Student: The target is an archaeal winged helix-turn-helix transcriptional regulator: MKDDKFLKCIVDANRRKILKFLGEGEKCVNEISEFTGIEQSLVSHHLKMLRDCGLVKGRQDGKKTMYSLSDDEIYSIIKMIEKVAYKIIKECE

The starting binder is an antibody Fv: VH: QVQLVQSGAEVKKPGASVKVSCKASGYTFTDYAMHWVRQAPGQGLEWMGYIRPFSGSTKYNEKFKGKATMTSDTSASTAYMELSSLRSDDTAVYYCARLDFLEPIREDYWGQGTTVTVSS VL: DIVMTQSPSTLSASVGDRVTITCKASQSVFLQFAWYQQKPGKAPKLLISDAIILQSGVPSRFSGSGSGTEFTLTISSLQPDDFATYFCQQHLRVLLTFGQGTKLEIK

In silico complex, binder last:
């Protein structure tokens, strides 16, 4: 199911962080690594997973690949999920 | 508590440069981008760009490329914005702001603004 | 660029009035939209995030509505402290853009 694939892809906190950062526009692996603090090979691994899920697309720019969200809605969905989850958890405390 | 304190007002002649500072406290400086926003007299707000202090990476509004240079000093928890080749239409209030779009709950922090006046 | 267009540009009103300010985005920004208040000589103050969420310390007479391309800020009963300039802002795209502003003046 497409929604199952989507959900499995975004369960990882690092992948959600990458998706939110890509909401700012195209980024290369170095920029994502610097922002997230995640080692570059692990960032590349996560980007491959996100591309396989169809959430991220790559554009070749000389020697490096520029990554972007495949759809602008992805950023908004991630933000809303986290906002609702934060609100629910705070109320349960 | 988060605080952004900017350098004082500046009066400059055309052709000069000015460097505005924004000292941050109350949070880990390298964890957040620092944005710069300009407001000309009687006008609206214009986003100029940001710097990410962790890496030094910047993103500029195309309108201000070549005019503005954003830097930071992580040891002093201070962001800087330099305006070069000043003209009378660079007269404005310049704000630094920590705008947080990545956290689940949004919280904004703004500096008090720095007035730059370019006399012609 | 996503263009944010406010109306009206200037609004004259009296204490106790209900006022409405509208902001239109040139393309859908979903809920990635905010309202700011600015008083002379002060930095902008965030009033409403995510189109409808009041910030801490903002009086309940302020409310936001809308999604996508059309958003509304409503002040249900205007108070003296509310005379200010109001800006809308989108943050769907990194090139953040603000509306041109609505100046709310006392009549």
């Amino acid at each position: 199911m497409k929604d199952d694939k989507f959900l499995k892809c975004i369960v990882d906190a690092n992948r959600r962080k990458i998706l939110k950062f890509l909401g700012e526009g195209e980024k290369c692996v170095n920029e994502i690594s610097e922002f997230t603090g995640i080692e570059q090979s692990l960032v590349s691994h996560h980007l491959k997973m996100l591309r396989d899920c169809g959430l991220v697309k790559g554009r070749q720019d000389g020697k490096k690949t520029m990554y972007s969200l495949s759809d602008d809605e992805i950023y908004s969905i991630i933000k809303m999920i986290e906002k609702v989850a934060y609100k629910i958890i705070k109320e349960c405390e | 508590q988060v605080q952004l304190v900017q350098s004082g007002a500046e009066v400059k002649k055309p052709g000069a440069s000015v460097k505005v500072s924004c000292k941050a406290s109350g949070y880990t400086f390298t964890d957040y981008a620092m944005h710069w926003v300009r407001q000309a007299p009687g006008q609206g707000l214009e986003w100029m760009g940001y710097i990410r202090p962790f890496s030094g990476s910047t993103k500029y509004n195309e309108k201000f490329k070549g005019k503005a240079t954003m830097t930071s000093d992580t040891s002093a928890s201070t962001a800087y914005m330099e305006l070069s080749s000043l003209r009378s239409d660079d007269t404005a209030v310049y704000y630094c702001a920590r705008l947080d779009f990545l956290e689940p709950i949004r919280e904004d922090y703004w500096g008090q603004g720095t007035t730059v006046t370019v006399s012609s | 660029d996503i263009v944010m267009t406010q109306s009206p540009s200037t609004l004259s009103a009296s204490v106790g009035d209900r006022v409405t300010i509208t902001c239109k985005a040139s393309q859908s920004v979903f809920l990635q939209f905010a309202w700011y208040q600015q008083k002379p000589g002060k930095a902008p103050k965030l009033l409403i995030s995510d189109a409808i969420i009041l910030q801490s310390g903002v009086p309940s007479r302020f409310s936001g509505s809308g999604s996508g391309t059309e958003f509304t800020l409503t002040i249900s009963s205007l108070q003296p402290d509310d005379f200010a300039t109001y800006f809308c802002q989108q943050h769907l795209r990194v090139l953040l853009t603000f509306g041109q502003g609505t100046k709310l003046e006392i009549k």

Where do they meet?

Tutor: Mostly on target helices, across K20 to F35 and D71 to K87, where charged residues flank aromatic ones. Binder residues carry HC or LC for heavy or light chain, target residues have no prefix, and numbering is sequential along each chain. All structures and binding effects here are computed, not measured.

Student: Which binds more tightly in the opening round, HC P104M/LC D50S or the start?

Tutor: The start is predicted to, so it remains the working design. There, HC P104 rests against E82 and Y86, and LC D50 forms a salt bridge with K83. The variant cannot be placed reliably. Losing either proline's rigidity or aspartate's charge could be responsible.

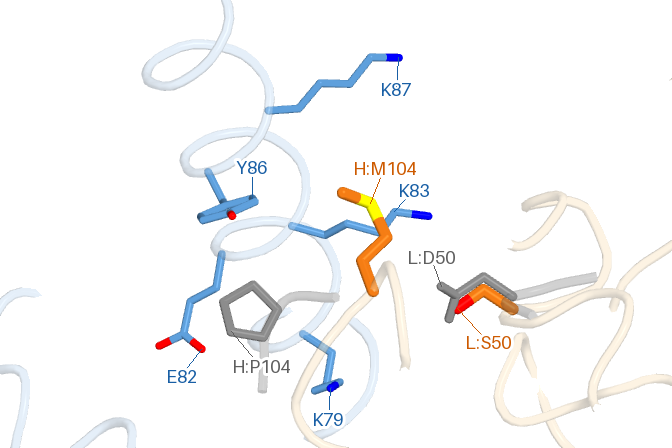
HC P104M/LC D50S overlaid on the earlier pose, with old side chains gray, new ones orange, and target residues including E82, K83 and Y86 blue. The close-ups each come from a single predicted structure, whose polar contacts are dashed; the discussion ignores those that don't recur across predictions.

Student: Could LC D50P/LC R93K give a tighter hold?

Tutor: No, the predicted hold is looser, and the binding geometry is uncertain. Proline cannot replace LC D50's salt bridge to K83, and lysine, though still positive, may not reproduce LC R93's pairing with D72.

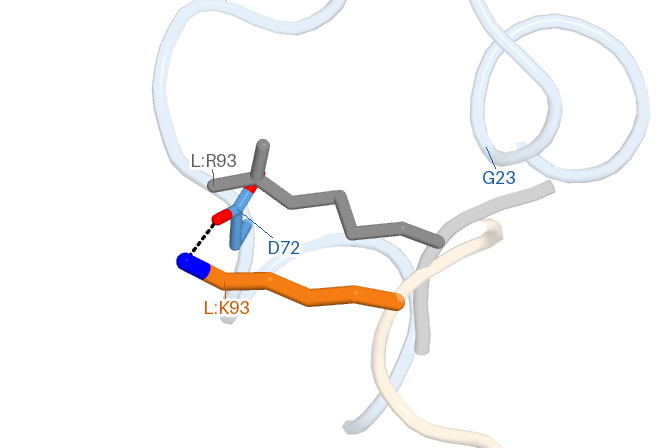
LC R93K beside target G23 and D72.

Student: Is HC L102I/LC L31N a gain or a loss?

Tutor: A predicted loss. HC L102 lies against K20 and F35, its backbone hydrogen-bonding to K20, while LC L31 touches M80. Altered branching or a polar amide beside methionine might fit poorly, but there is no dependable structure to check.

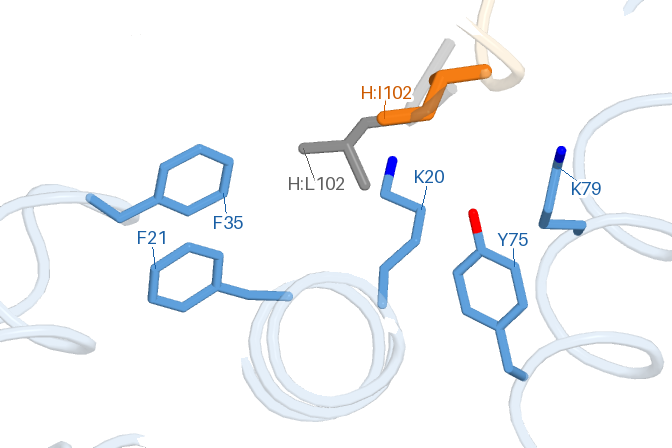
HC L102I with target K20, F21 and F35.

Student: What's the likely effect of HC F54L?

Tutor: Likely no real change in modelled binding, so it is not kept. The ring leans on E34, which leucine hardly reaches. New hydrogen bonds, HC Y50 to K27 and LC Q32 to S76, may compensate.

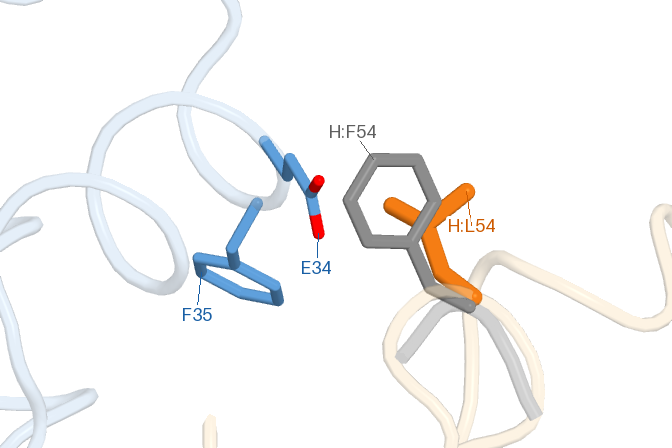
HC F54L near target E34 and F35, with the old binder overlaid on the new pose.

Student: Between HC R52T and the working design, which binds more tightly?

Tutor: The working design, by prediction. Arginine stretches across F21 and F35 and makes a salt bridge with E24. Short, neutral threonine probably does neither job, although its placement is unresolved.

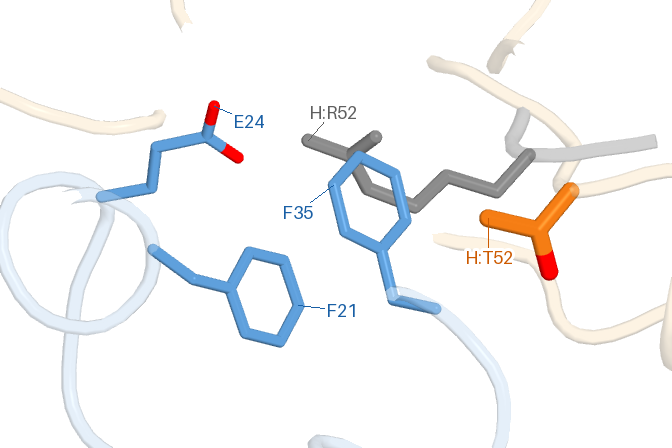
HC R52T with target F21, E24 and F35.

Student: Could HC F101W/LC L31Y tighten the hold?

Tutor: No, a looser hold is expected. HC F101's backbone hydrogen-bonds to Y75 and K79, and LC L31 meets M80. Both replacements are bulkier, so crowding is plausible, but no trustworthy arrangement emerges to show it.

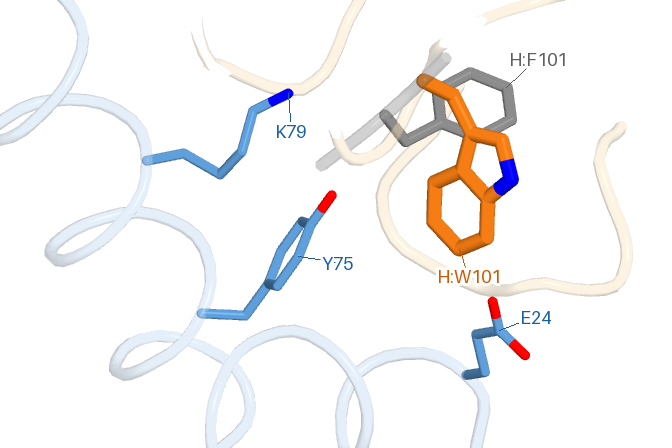
HC F101W with target E24, Y75 and K79.

Student: Does LC I53F/LC V94G come out as a gain or a loss?

Tutor: A large predicted gain, and it becomes the working design. In CDR-L2, phenylalanine settles against K83, which isoleucine only grazes; a ring suits lysine's long hydrocarbon stem. In CDR-L3, glycine gives up most of valine's contact with E24.

Meanwhile, LC R93 gains a backbone-to-backbone hydrogen bond with G23, HC K59 bonds to E24's backbone, and LC D50 adds a salt bridge to K79. Glycine may let the loop sit closer, though neither substitution can be credited alone. The gain comes despite lost contacts from LC F30 to S76, LC L31 to M80, and HC F101's backbone to K79.

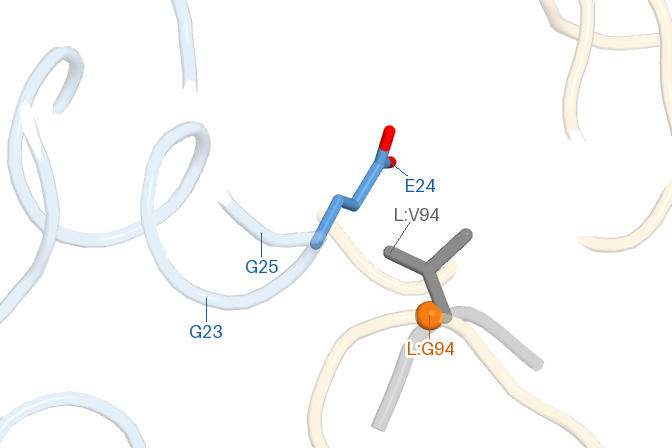
LC V94G beside target G23, E24 and G25.

Student: What is HC R106D likely to do?

Tutor: Improve predicted binding, so it joins the working design. This CDR-H3 arginine has no stable target partner, whereas aspartate forms a salt bridge with K79. Reversing the charge probably suits this lysine-rich helix. HC F101's backbone bond to K79 returns and HC P104 gains contact with Y86, although HC K59 now sits near the similarly charged K27.

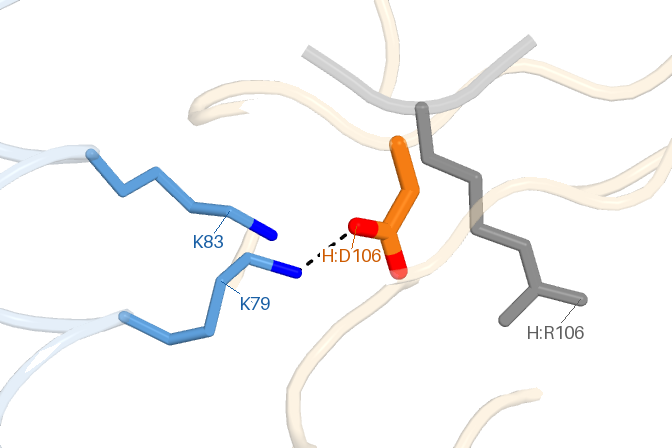
HC R106D with target K79 and K83.

Student: Compare LC F53K/LC G94R with the working design: which holds more tightly?

Tutor: The working design, by a wide predicted margin. LC F53 lies against K83 and K87, where another lysine could be repelled. LC G94 just skims G23 and E24, and arginine may not fit there. Both ideas are inferences, since the variant finds no convincing position.

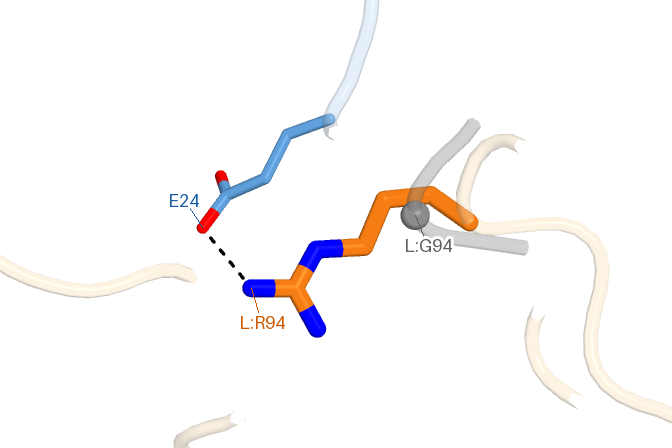
LC G94R near target E24.

Student: Could HC L102I/LC L92N strengthen the hold?

Tutor: No, the computed hold stays similar, and neither is kept. Isoleucine retains K20 and F35 but loses F21, while asparagine trades leucine's packing against D72 for a hydrogen bond. This hints that LC L31N drives the earlier loss involving HC L102I, but the surrounding design differs between those rounds.

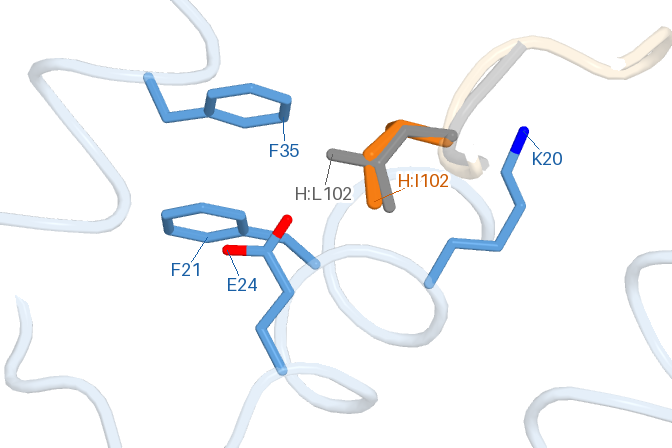
HC L102I among target K20, F21, E24 and F35.

Student: Would you call LC I52L a gain or a loss?

Tutor: Seemingly neither; the prediction is a wash, so the working design stands. Isoleucine only brushes M80, and leucine makes no lasting target contact, suggesting a peripheral position.

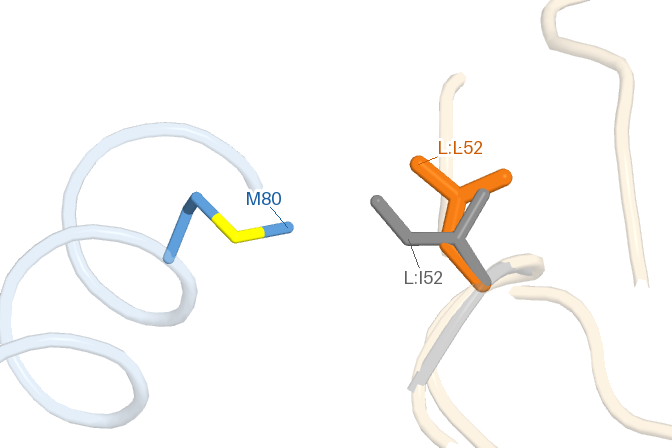
LC I52L near target M80.

Student: What's the likely effect of LC F30V/LC S49N?

Tutor: Little change in predicted binding, so both are left behind. Valine touches D72 and E73 as phenylalanine does. Asparagine loses the framework serine's hydrogen bond to K83, but HC D106 gains a salt bridge to that lysine, perhaps offsetting it.

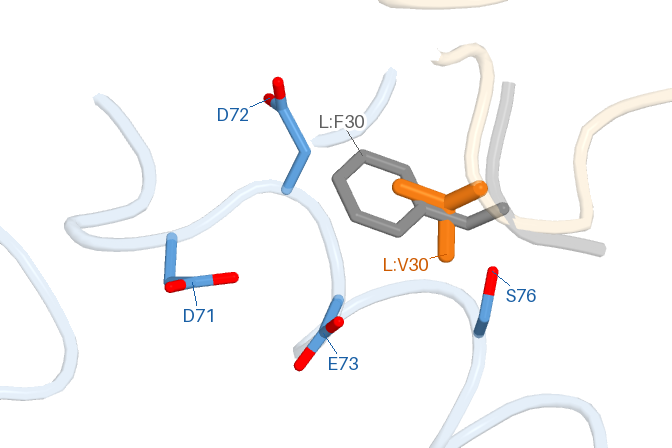
LC F30V with target D71, D72, E73 and S76.

Student: Which binds more tightly, HC F101Y/HC I105V or the working design?

Tutor: Neither; they are predicted to be equivalent, and the working design stays. Tyrosine preserves the backbone bonds to Y75 and K79 and adds packing and a hydrogen bond with E24. The shorter valine keeps Y86 but loses K83. These effects may cancel.

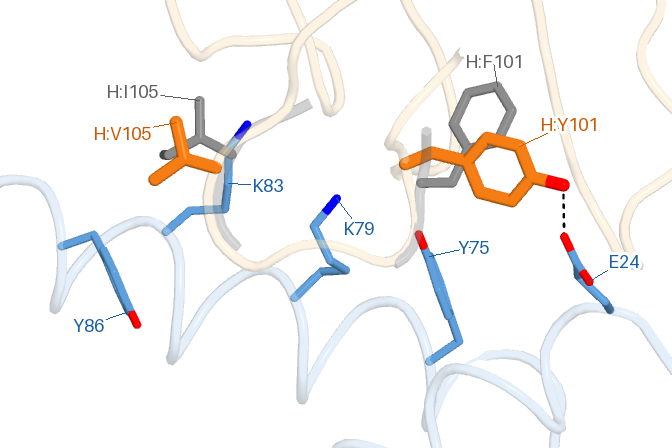
HC F101Y/HC I105V with target E24, Y75, K79, K83 and Y86.

Student: Could HC L102F give a firmer grip?

Tutor: No, the modelled grip is weaker. Phenylalanine keeps leucine's contacts with K20, F21 and F35 and even reaches E24. Elsewhere, however, HC I105 leaves K83 and LC H91 leaves Y75, while HC D106 pairs with K83. The larger ring may shift the binder unfavorably.

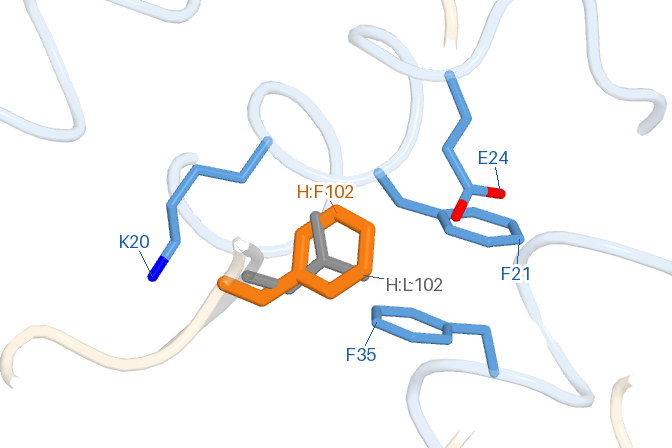
HC L102F among target K20, F21, E24 and F35.

Student: Is LC F30Y a gain or a loss?

Tutor: Seemingly neither; predicted binding is about level, so it is not adopted. Tyrosine rests against D72 and E73 just as phenylalanine does, and its hydroxyl picks up no new target partner.

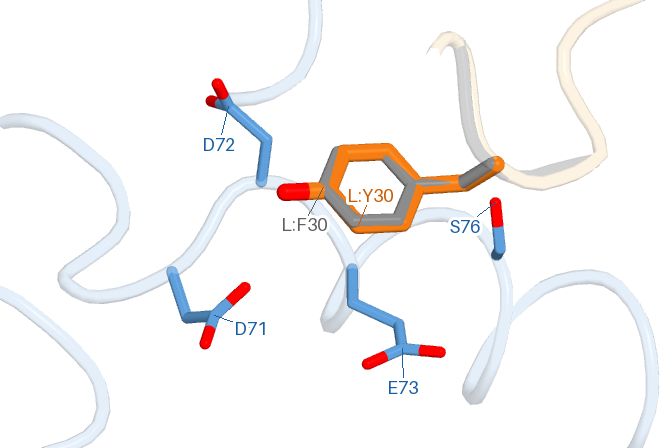
LC F30Y with target D71, D72, E73 and S76.

Student: What's the likely effect of HC F101V?

Tutor: A large predicted loss. The backbone bonds to Y75 and K79 survive, so the residue's own contacts do not explain it. HC I105 again loses K83 and LC H91 loses Y75, but that also happens with LC F30V/LC S49N at no evident cost. Perhaps the ring supports the shape of CDR-H3.

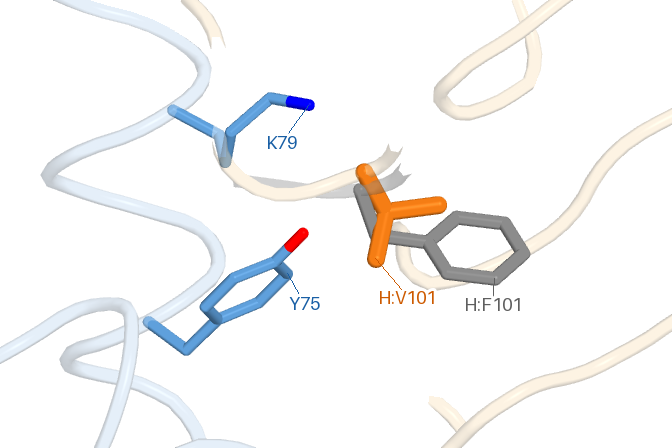
HC F101V with target Y75 and K79.

Student: Which design ranks highest overall?

Tutor: The one carrying HC R106D/LC I53F/LC V94G. It is predicted to bind far better than the start, with moderate confidence in the modelled interface. Its sequence is: VH: QVQLVQSGAEVKKPGASVKVSCKASGYTFTDYAMHWVRQAPGQGLEWMGYIRPFSGSTKYNEKFKGKATMTSDTSASTAYMELSSLRSDDTAVYYCARLDFLEPIDEDYWGQGTTVTVSS VL: DIVMTQSPSTLSASVGDRVTITCKASQSVFLQFAWYQQKPGKAPKLLISDAIFLQSGVPSRFSGSGSGTEFTLTISSLQPDDFATYFCQQHLRGLLTFGQGTKLEIK

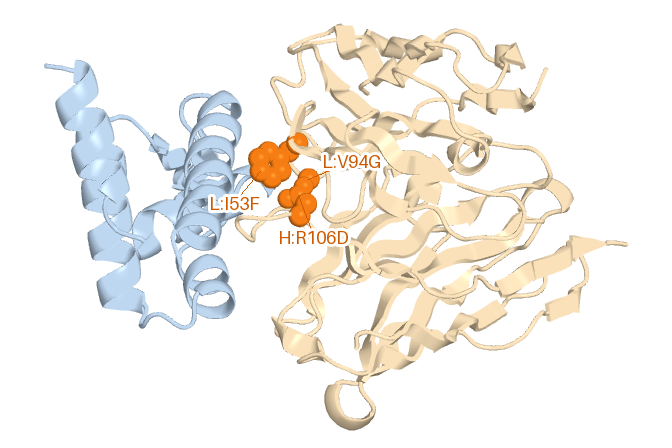
The whole final complex, target pale blue and binder pale orange, with HC R106D/LC I53F/LC V94G marked as orange spheres.

Student: So what does this target want from a binder?

Tutor: The predictions favor complementary charges: aspartates at HC 106 and LC 50 facing K79 and K83, and arginines at HC 52 and LC 93 facing E24 and D72. They also favor phenylalanine at LC 53, against K83 and K87, together with glycine at LC 94, beside G23 and E24. In CDR-H3, they prefer phenylalanine or tyrosine at HC 101 and a medium aliphatic side chain at HC 102, with HC P104 and HC I105 covering Y86. HC 54, LC 30 and LC 52 appear more tolerant.

The changes they disfavor are trading HC R52 for a short neutral residue, shrinking HC F101 to valine, enlarging HC L102 to phenylalanine, and putting long positive side chains at LC 53 and LC 94 together. Replacing LC D50 or LC L31 also looks risky, though each changes only alongside another substitution.